The target is a transglycosylase from Bacillus.

Target sequence: MATEHQTCVCDHCGTKFHIKGCSKVRKYDNGGRRHYIKCPRCQTEYRSYYTNEKIRRMQQKVKKLTVLRLKAQAQKGIDVYKQKYTQARKELETAMLQLREEMETPRP

Starting minibinder sequence: GDMKPRLPINPSELGSASRRAHVYVWEHAAVGDYALYWVRLVRSDGRLLRARFVEAPRREIQRTAIRRAREWLRQ

The two are predicted to dock like this:
Amino acid sequence: MATEHQTCVCDHCGTKFHIKGCSKVRKYDNGGRRHYIKCPRCQTEYRSYYTNEKIRRMQQKVKKLTVLRLKAQAQKGIDVYKQKYTQARKELETAMLQLREEMETPRP
Amino acid sequence: GDMKPRLPINPSELGSASRRAHVYVWEHAAVGDYALYWVRLVRSDGRLLRARFVEAPRREIQRTAIRRAREWLRQ
């Protein structure tokens, strides 16, 4: 409910719009996906992030470790999850930035 | 993928008058009051300056993201 009523302001044309119906995913032949928001007035695309099959598996791993780590913090500290979580998060961060660069670099 | 898009937090102006930037926040995963966010610092011309995962309580993410973005601009 709350996210459906959230308003974005388009940096290009200034129009205010609700995100509902404006969040898009484009799929590529190589298994890549672009997640973005498209302004309903001027059609400017605001790229949020890219994924591929490897990154989607890394996202699942980080999500699982996030749950395990936060549960351990609520009950008792467990150092094993902290190290694995931190490394997995760093690897995902690096991979996402690299894929974004690859997807957004023009080809001659 | 699992990463659910969330609306960008309204752009805020950071840095000097000659360098302005916007902060965008995307929630990646959440447990209770805590979540992991993908935070992007984007210059006014659209260039990505930095992006990092940031852990924060949901109520504090806008404040935390702006603070982190200011730190990144100083580096």

All structures and outcomes below come from computational prediction, and none has been confirmed by experiment.

## Candidate 1: P8A

Following P8A, predicted binding to the target is enhanced. Pro8, in the binder's first strand, rests against target Cys8 and Ile37, whereas alanine reaches only Cys8. The contacts do not explain the gain, although replacing proline frees a backbone NH and may suit the strand better. This candidate becomes the parent sequence.

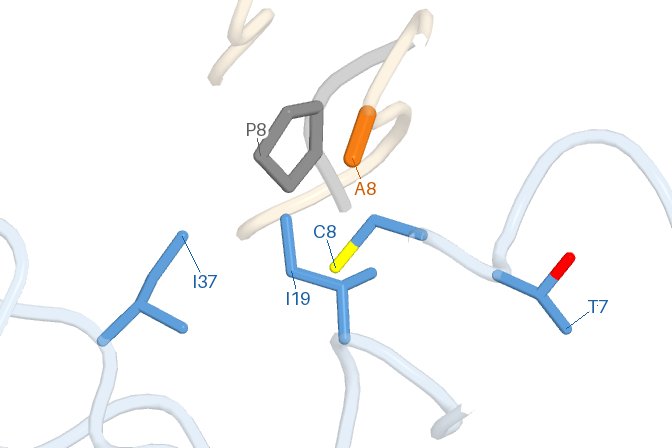
P8A, with the old side chain in gray, the new one in orange, and target Thr7, Cys8, Ile19 and Ile37 in blue. Dashes in these pictures mark polar contacts in a single prediction; the discussion ignores those that don't recur across predictions.

## Candidate 2: N10I + L48Y + F53N + Q62F

What N10I + L48Y + F53N + Q62F produces is much weaker predicted binding. In the parent sequence, Asn10 hydrogen-bonds to the backbone of target Val9, Leu48 touches target Arg100, Phe53 lies along a target helix, and Gln62 hydrogen-bonds to target His5. The variant cannot be placed reliably on the target, and no single mutation can be blamed. None is kept.

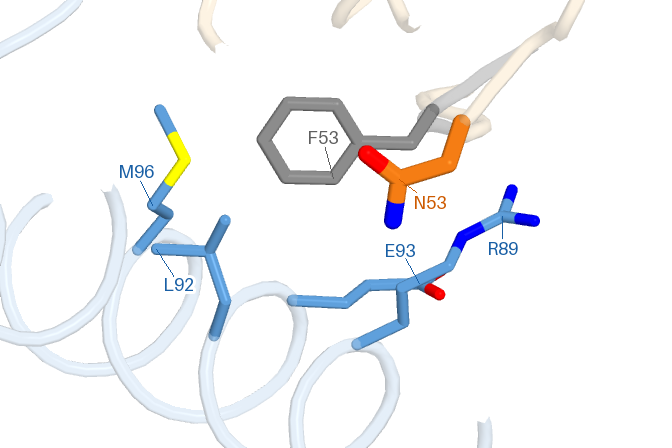
F53N beside target Arg89, Leu92, Glu93 and Met96.

## Candidate 3: Y24F + Q62R

The Y24F + Q62R variant's affinity is estimated to be higher than that of the parent sequence. Tyr24, in the binder's second strand, touches only target Ile37, while phenylalanine also reaches Cys8, Ile19 and Tyr46. In the binder's helix, Arg62 keeps glutamine's contacts with target His5. Losing the hydroxyl plausibly lets the ring settle into a nonpolar patch, but neither mutation is tested alone. Both are carried forward.

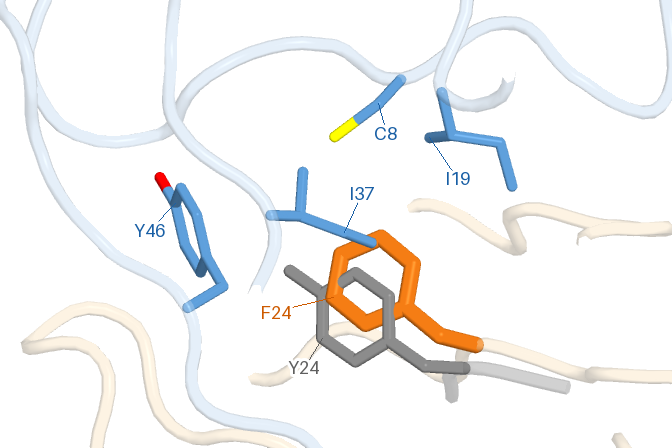
Y24F among target Cys8, Ile19, Ile37 and Tyr46.

## Candidate 4: F53E

Following F53E, modelled binding is essentially unaltered. Phe53, in the binder's fourth strand, covers target Arg89, Leu92, Glu93 and Met96. Glutamate gives up this packing for a salt bridge with target Arg89, and the two effects may roughly cancel. The parent sequence keeps Phe53.

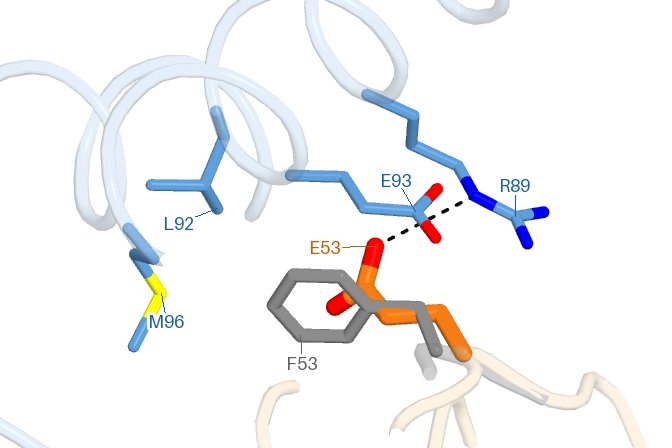
F53E with target Arg89, Leu92, Glu93 and Met96.

## Candidate 5: P5Q + R6V + N10V + W38F

What P5Q + R6V + N10V + W38F yields is far weaker computed binding. On the binder, Gln5 trades target Lys20 for Ile37, Val6 loses target Met1, and Val10 cannot reproduce asparagine's hydrogen bonds to the target backbone. In the third strand, binder Trp38 spans target Tyr49 and Met96, but the smaller phenylalanine reaches only Met96. Any of these changes could contribute, and all are discarded.

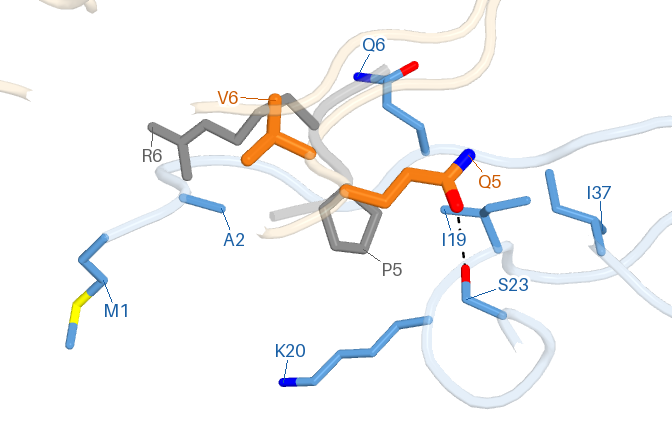
P5Q + R6V near target Met1, Gln6, Ile19, Lys20 and Ile37.

## Candidate 6: A8Q + N10W + R40N + V42Y

The affinity of A8Q + N10W + R40N + V42Y is estimated to exceed that of the parent sequence. Binder Gln8 loses alanine's contacts with target His5 and Ile19 but hydrogen-bonds to the backbone of target Val9, a bond that binder position 10 gives up on becoming tryptophan. In the binder's third strand, Asn40 bonds to the backbone of target Ser48 instead of its side chain, and Tyr42 engages target Arg47 where valine touched Tyr46. The effects cannot be separated here, and all four mutations enter the parent sequence.

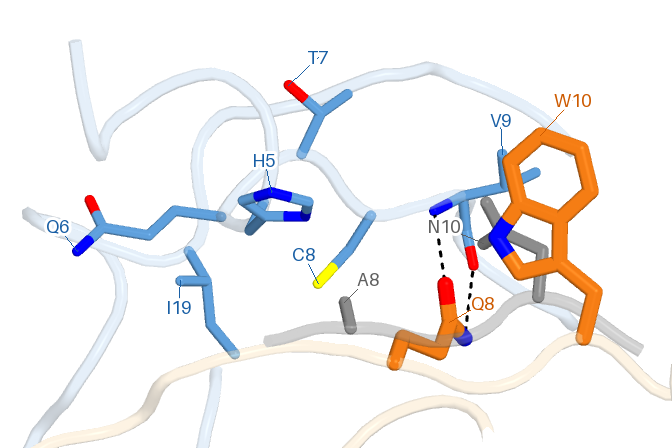
A8Q + N10W alongside target His5, Thr7, Cys8, Val9 and Ile19.

## Candidate 7: W10N + Y42V

Following W10N + Y42V, binding is predicted to be enhanced. The restored binder residues make less contact: Asn10 only grazes target Val9, and Val42 gives up tyrosine's hold on target Arg47. However, Ser44 and Gly46 in a binder loop gain hydrogen bonds to target Asp11 and Arg47, respectively, perhaps because less bulk lets the loop settle. Both reversions are kept. The result also shows that A8Q + R40N improves on candidate 3 without the two aromatic residues.

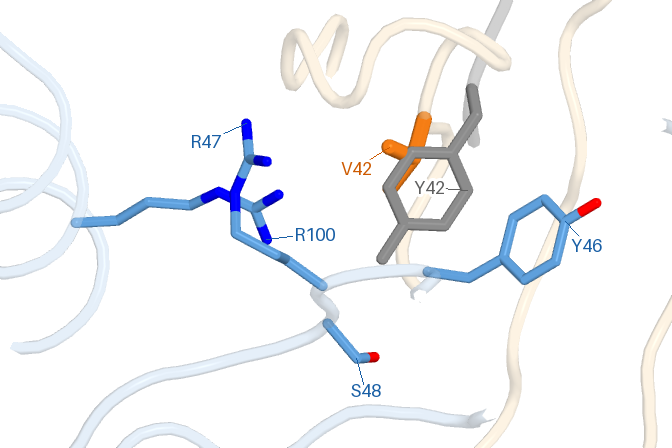
Y42V next to target Tyr46, Arg47, Ser48 and Arg100.

## Candidate 8: P5Y + R6Q

What P5Y + R6Q produces is weaker modelled binding. Binder Tyr5 loses proline's contact with target Ser23 but adds Cys8, Ile37 and Arg47. Binder Gln6 forfeits arginine's salt bridge to target Glu4 and its backbone pairing with target Gln6. Binder Phe24 also leaves target Ile37 and Tyr46, suggesting that the new contacts come at the expense of existing ones. The parent sequence stands.

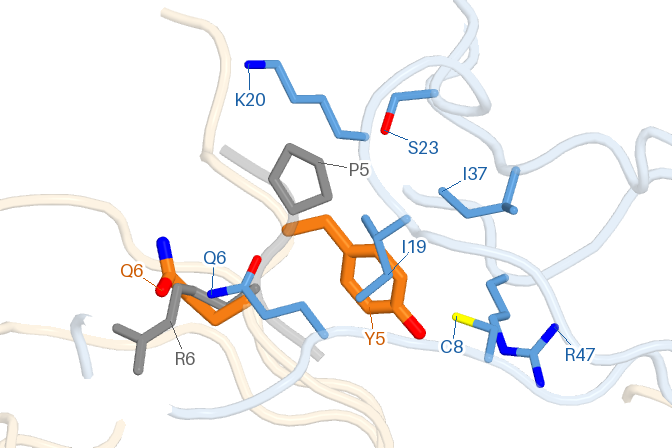
P5Y + R6Q with target Gln6, Cys8, Ile19, Ser23, Ile37 and Arg47.

## Candidate 9: H28I

The H28I variant's affinity is estimated to be close to that of the parent sequence. His28, in the binder's second strand, lies against target Gln59 and Lys63 and hydrogen-bonds to the Gln59 backbone. Isoleucine merely brushes Lys63, so those interactions appear dispensable, or are offset by small gains elsewhere. The mutation is not adopted.

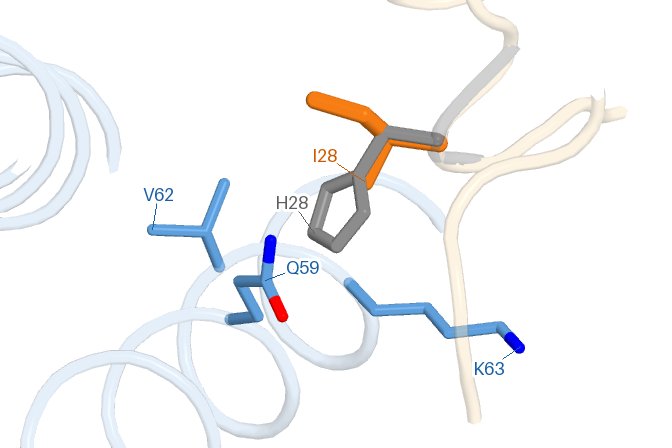
H28I facing target Gln59, Val62 and Lys63.

## Candidate 10: M3D + R20A

Following M3D + R20A, predicted binding is greatly reduced. Both positions lie in binder loops. Met3 rests on target Tyr49, whereas Asp3 forms a salt bridge with target Lys63, and Ala20 loses arginine's marginal contact with target Asp11. Lost nonpolar packing at position 3 seems the likelier cause, though it is not isolated. Both mutations are dropped.

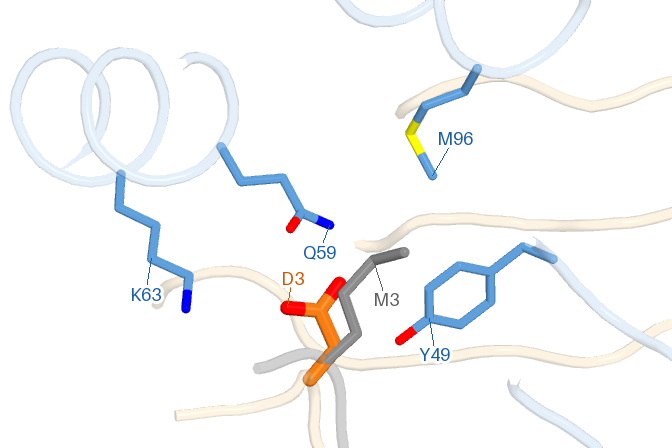
M3D near target Tyr49, Gln59, Lys63 and Met96.

## Candidate 11: W38V

What W38V produces is far weaker predicted binding. Binder Trp38 bridges Tyr49 on a target strand and Glu93, Met96 and Leu97 on a target helix. With valine, no dependable arrangement of the complex emerges. The broad indole ring probably serves as an anchor that a small branched side chain cannot replace, and Trp38 stays.

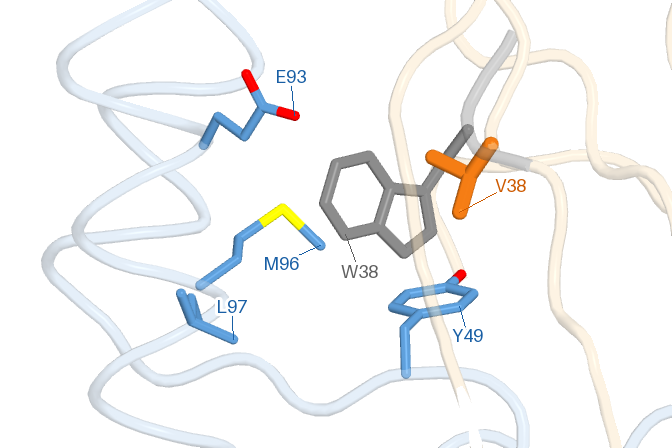
W38V among target Tyr49, Glu93, Met96 and Leu97.

## Candidate 12: G1Q + R6H + W38T + G46D

The affinity of G1Q + R6H + W38T + G46D is estimated to be far below that of the parent sequence. Binder Gly1 has no lasting target contact, but Arg6 pairs with target Glu4, and the backbone of binder Gly46 bonds to target Arg47 and Arg100. The variant's position on the target is uncertain. Given candidate 11, losing binder Trp38 may be enough to explain this, though the other mutations could contribute. None is retained.

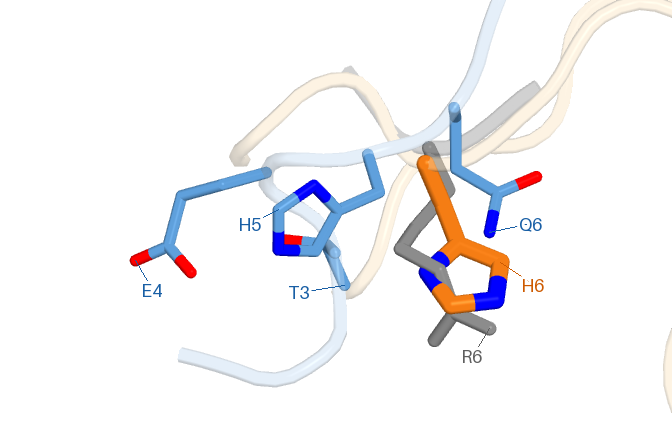
R6H beside target Thr3, Glu4, His5 and Gln6.

## Candidate 13: W26I + A29W

Following W26I + A29W, computed binding is reduced. In the binder's second strand, Trp26 contacts target Ile37, Ser48 and Tyr49 and hydrogen-bonds to Ser48, while isoleucine keeps only Tyr49. Binder Trp29 touches target Lys63 and Thr66, just as alanine does. The added ring thus finds no new partner and apparently fails to make up for the one removed. The parent sequence is unchanged.

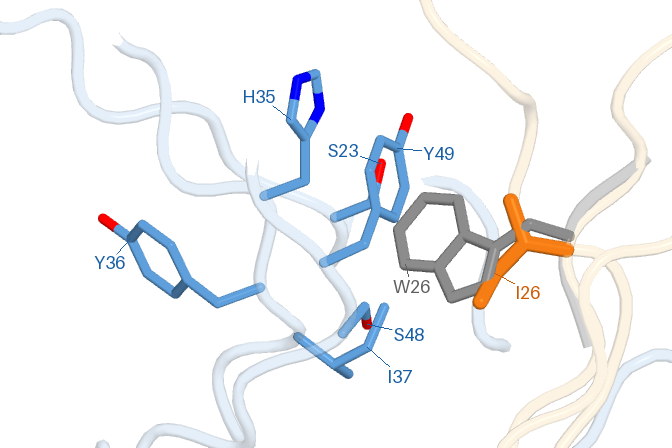
W26I with target Tyr36, Ile37, Ser48 and Tyr49.

## Candidate 14: R20S + D45L + R52G + R62K

What R20S + D45L + R52G + R62K gives is much weaker predicted binding, with no trustworthy model of the complex. Of the binder residues replaced, only Arg52 makes a firm contact, against target Glu93. Glycine removes that side chain and may also destabilize the fourth strand, but the contacts alone do not settle the cause. The set is discarded.

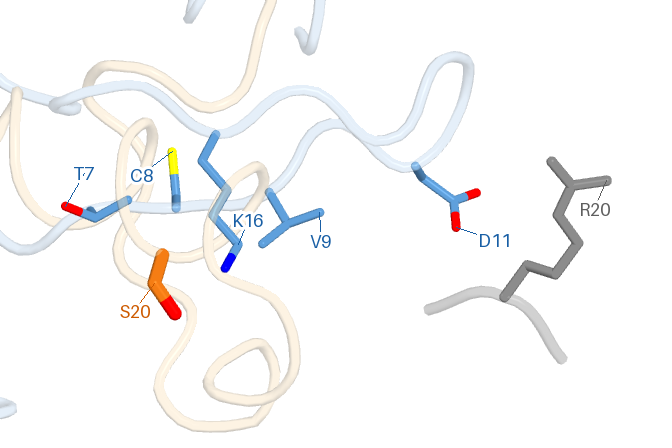
R20S, with the variant overlaid on the parent's pose, near target Thr7, Cys8, Val9, Asp11 and Lys16.

## Candidate 15: P5F + N40S + E55Y + R62M

The affinity of P5F + N40S + E55Y + R62M is estimated to be much lower than that of the parent sequence. Binder Phe5 leaves target Ser23 and adds Cys8, Cys22 and Ile37. Binder Ser40 loses asparagine's hydrogen bonds to target Ser48, and binder Tyr55 exchanges a salt bridge with target Arg69 for contact with Leu70. Binder position 62 has no steady partner before or after. The added packing seemingly cannot offset the losses, and no mutation is kept.

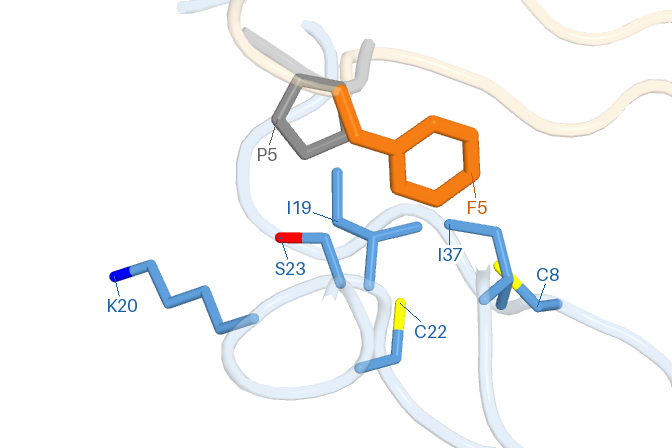
P5F among target Cys8, Ile19, Cys22, Ser23 and Ile37.

## Candidate 16: P5H

Following P5H, modelled binding is sharply reduced. Binder Pro5 sits against target Ile19 and Ser23, whereas histidine contacts Ile19 and Ile37, and binder Gly46 loses its bond to target Arg47. Every candidate that replaces Pro5 fares worse, but only this one isolates the position. Proline's rigid ring may hold the first strand in a favorable shape, so its value need not lie in packing. Pro5 is retained.

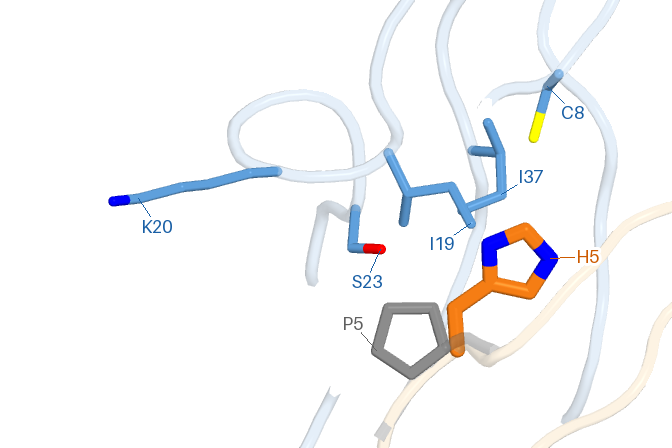
P5H with target Cys8, Ile19, Lys20, Ser23 and Ile37.

## The resulting design

Candidate 7 is the best of the series, with predicted binding far better than that of the starting sequence, from which it differs by P8Q + Y24F + R40N + Q62R.

Final sequence: GDMKPRLQINPSELGSASRRAHVFVWEHAAVGDYALYWVNLVRSDGRLLRARFVEAPRREIRRTAIRRAREWLRQ

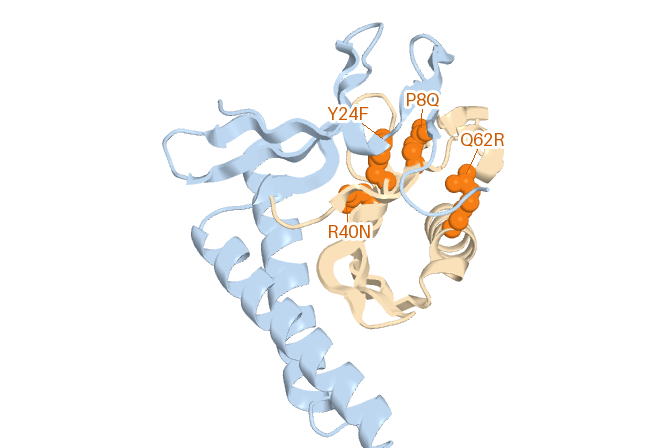
The whole final complex, with the target in pale blue, the binder in pale orange, and side chains that differ from the start as orange spheres.

The predictions favor a binder whose strands present large aromatic side chains to the target's nonpolar patches. The clearest case is binder Trp38, against target Tyr49, Met96 and Leu97. Combined mutations also support binder Phe24 and Trp26 around target Ile37, and a nonpolar binder Met3 on target Tyr49. At binder position 5, proline is preferred to every alternative tried.

Around this core, the favored design has binder Gln8 and Asn40 hydrogen-bonding to the target backbone at Val9 and Ser48, and binder Arg6 and Glu55 pairing with target Glu4 and Arg69, although none of these is tested alone. Binder positions 28 and 53 are more tolerant, accepting isoleucine and glutamate, respectively.

The predictions argue against shrinking binder Trp38 or replacing Pro5 and, less directly, against a negative charge at position 3, glycine at position 52, or bulky aromatics at positions 10 and 42 together.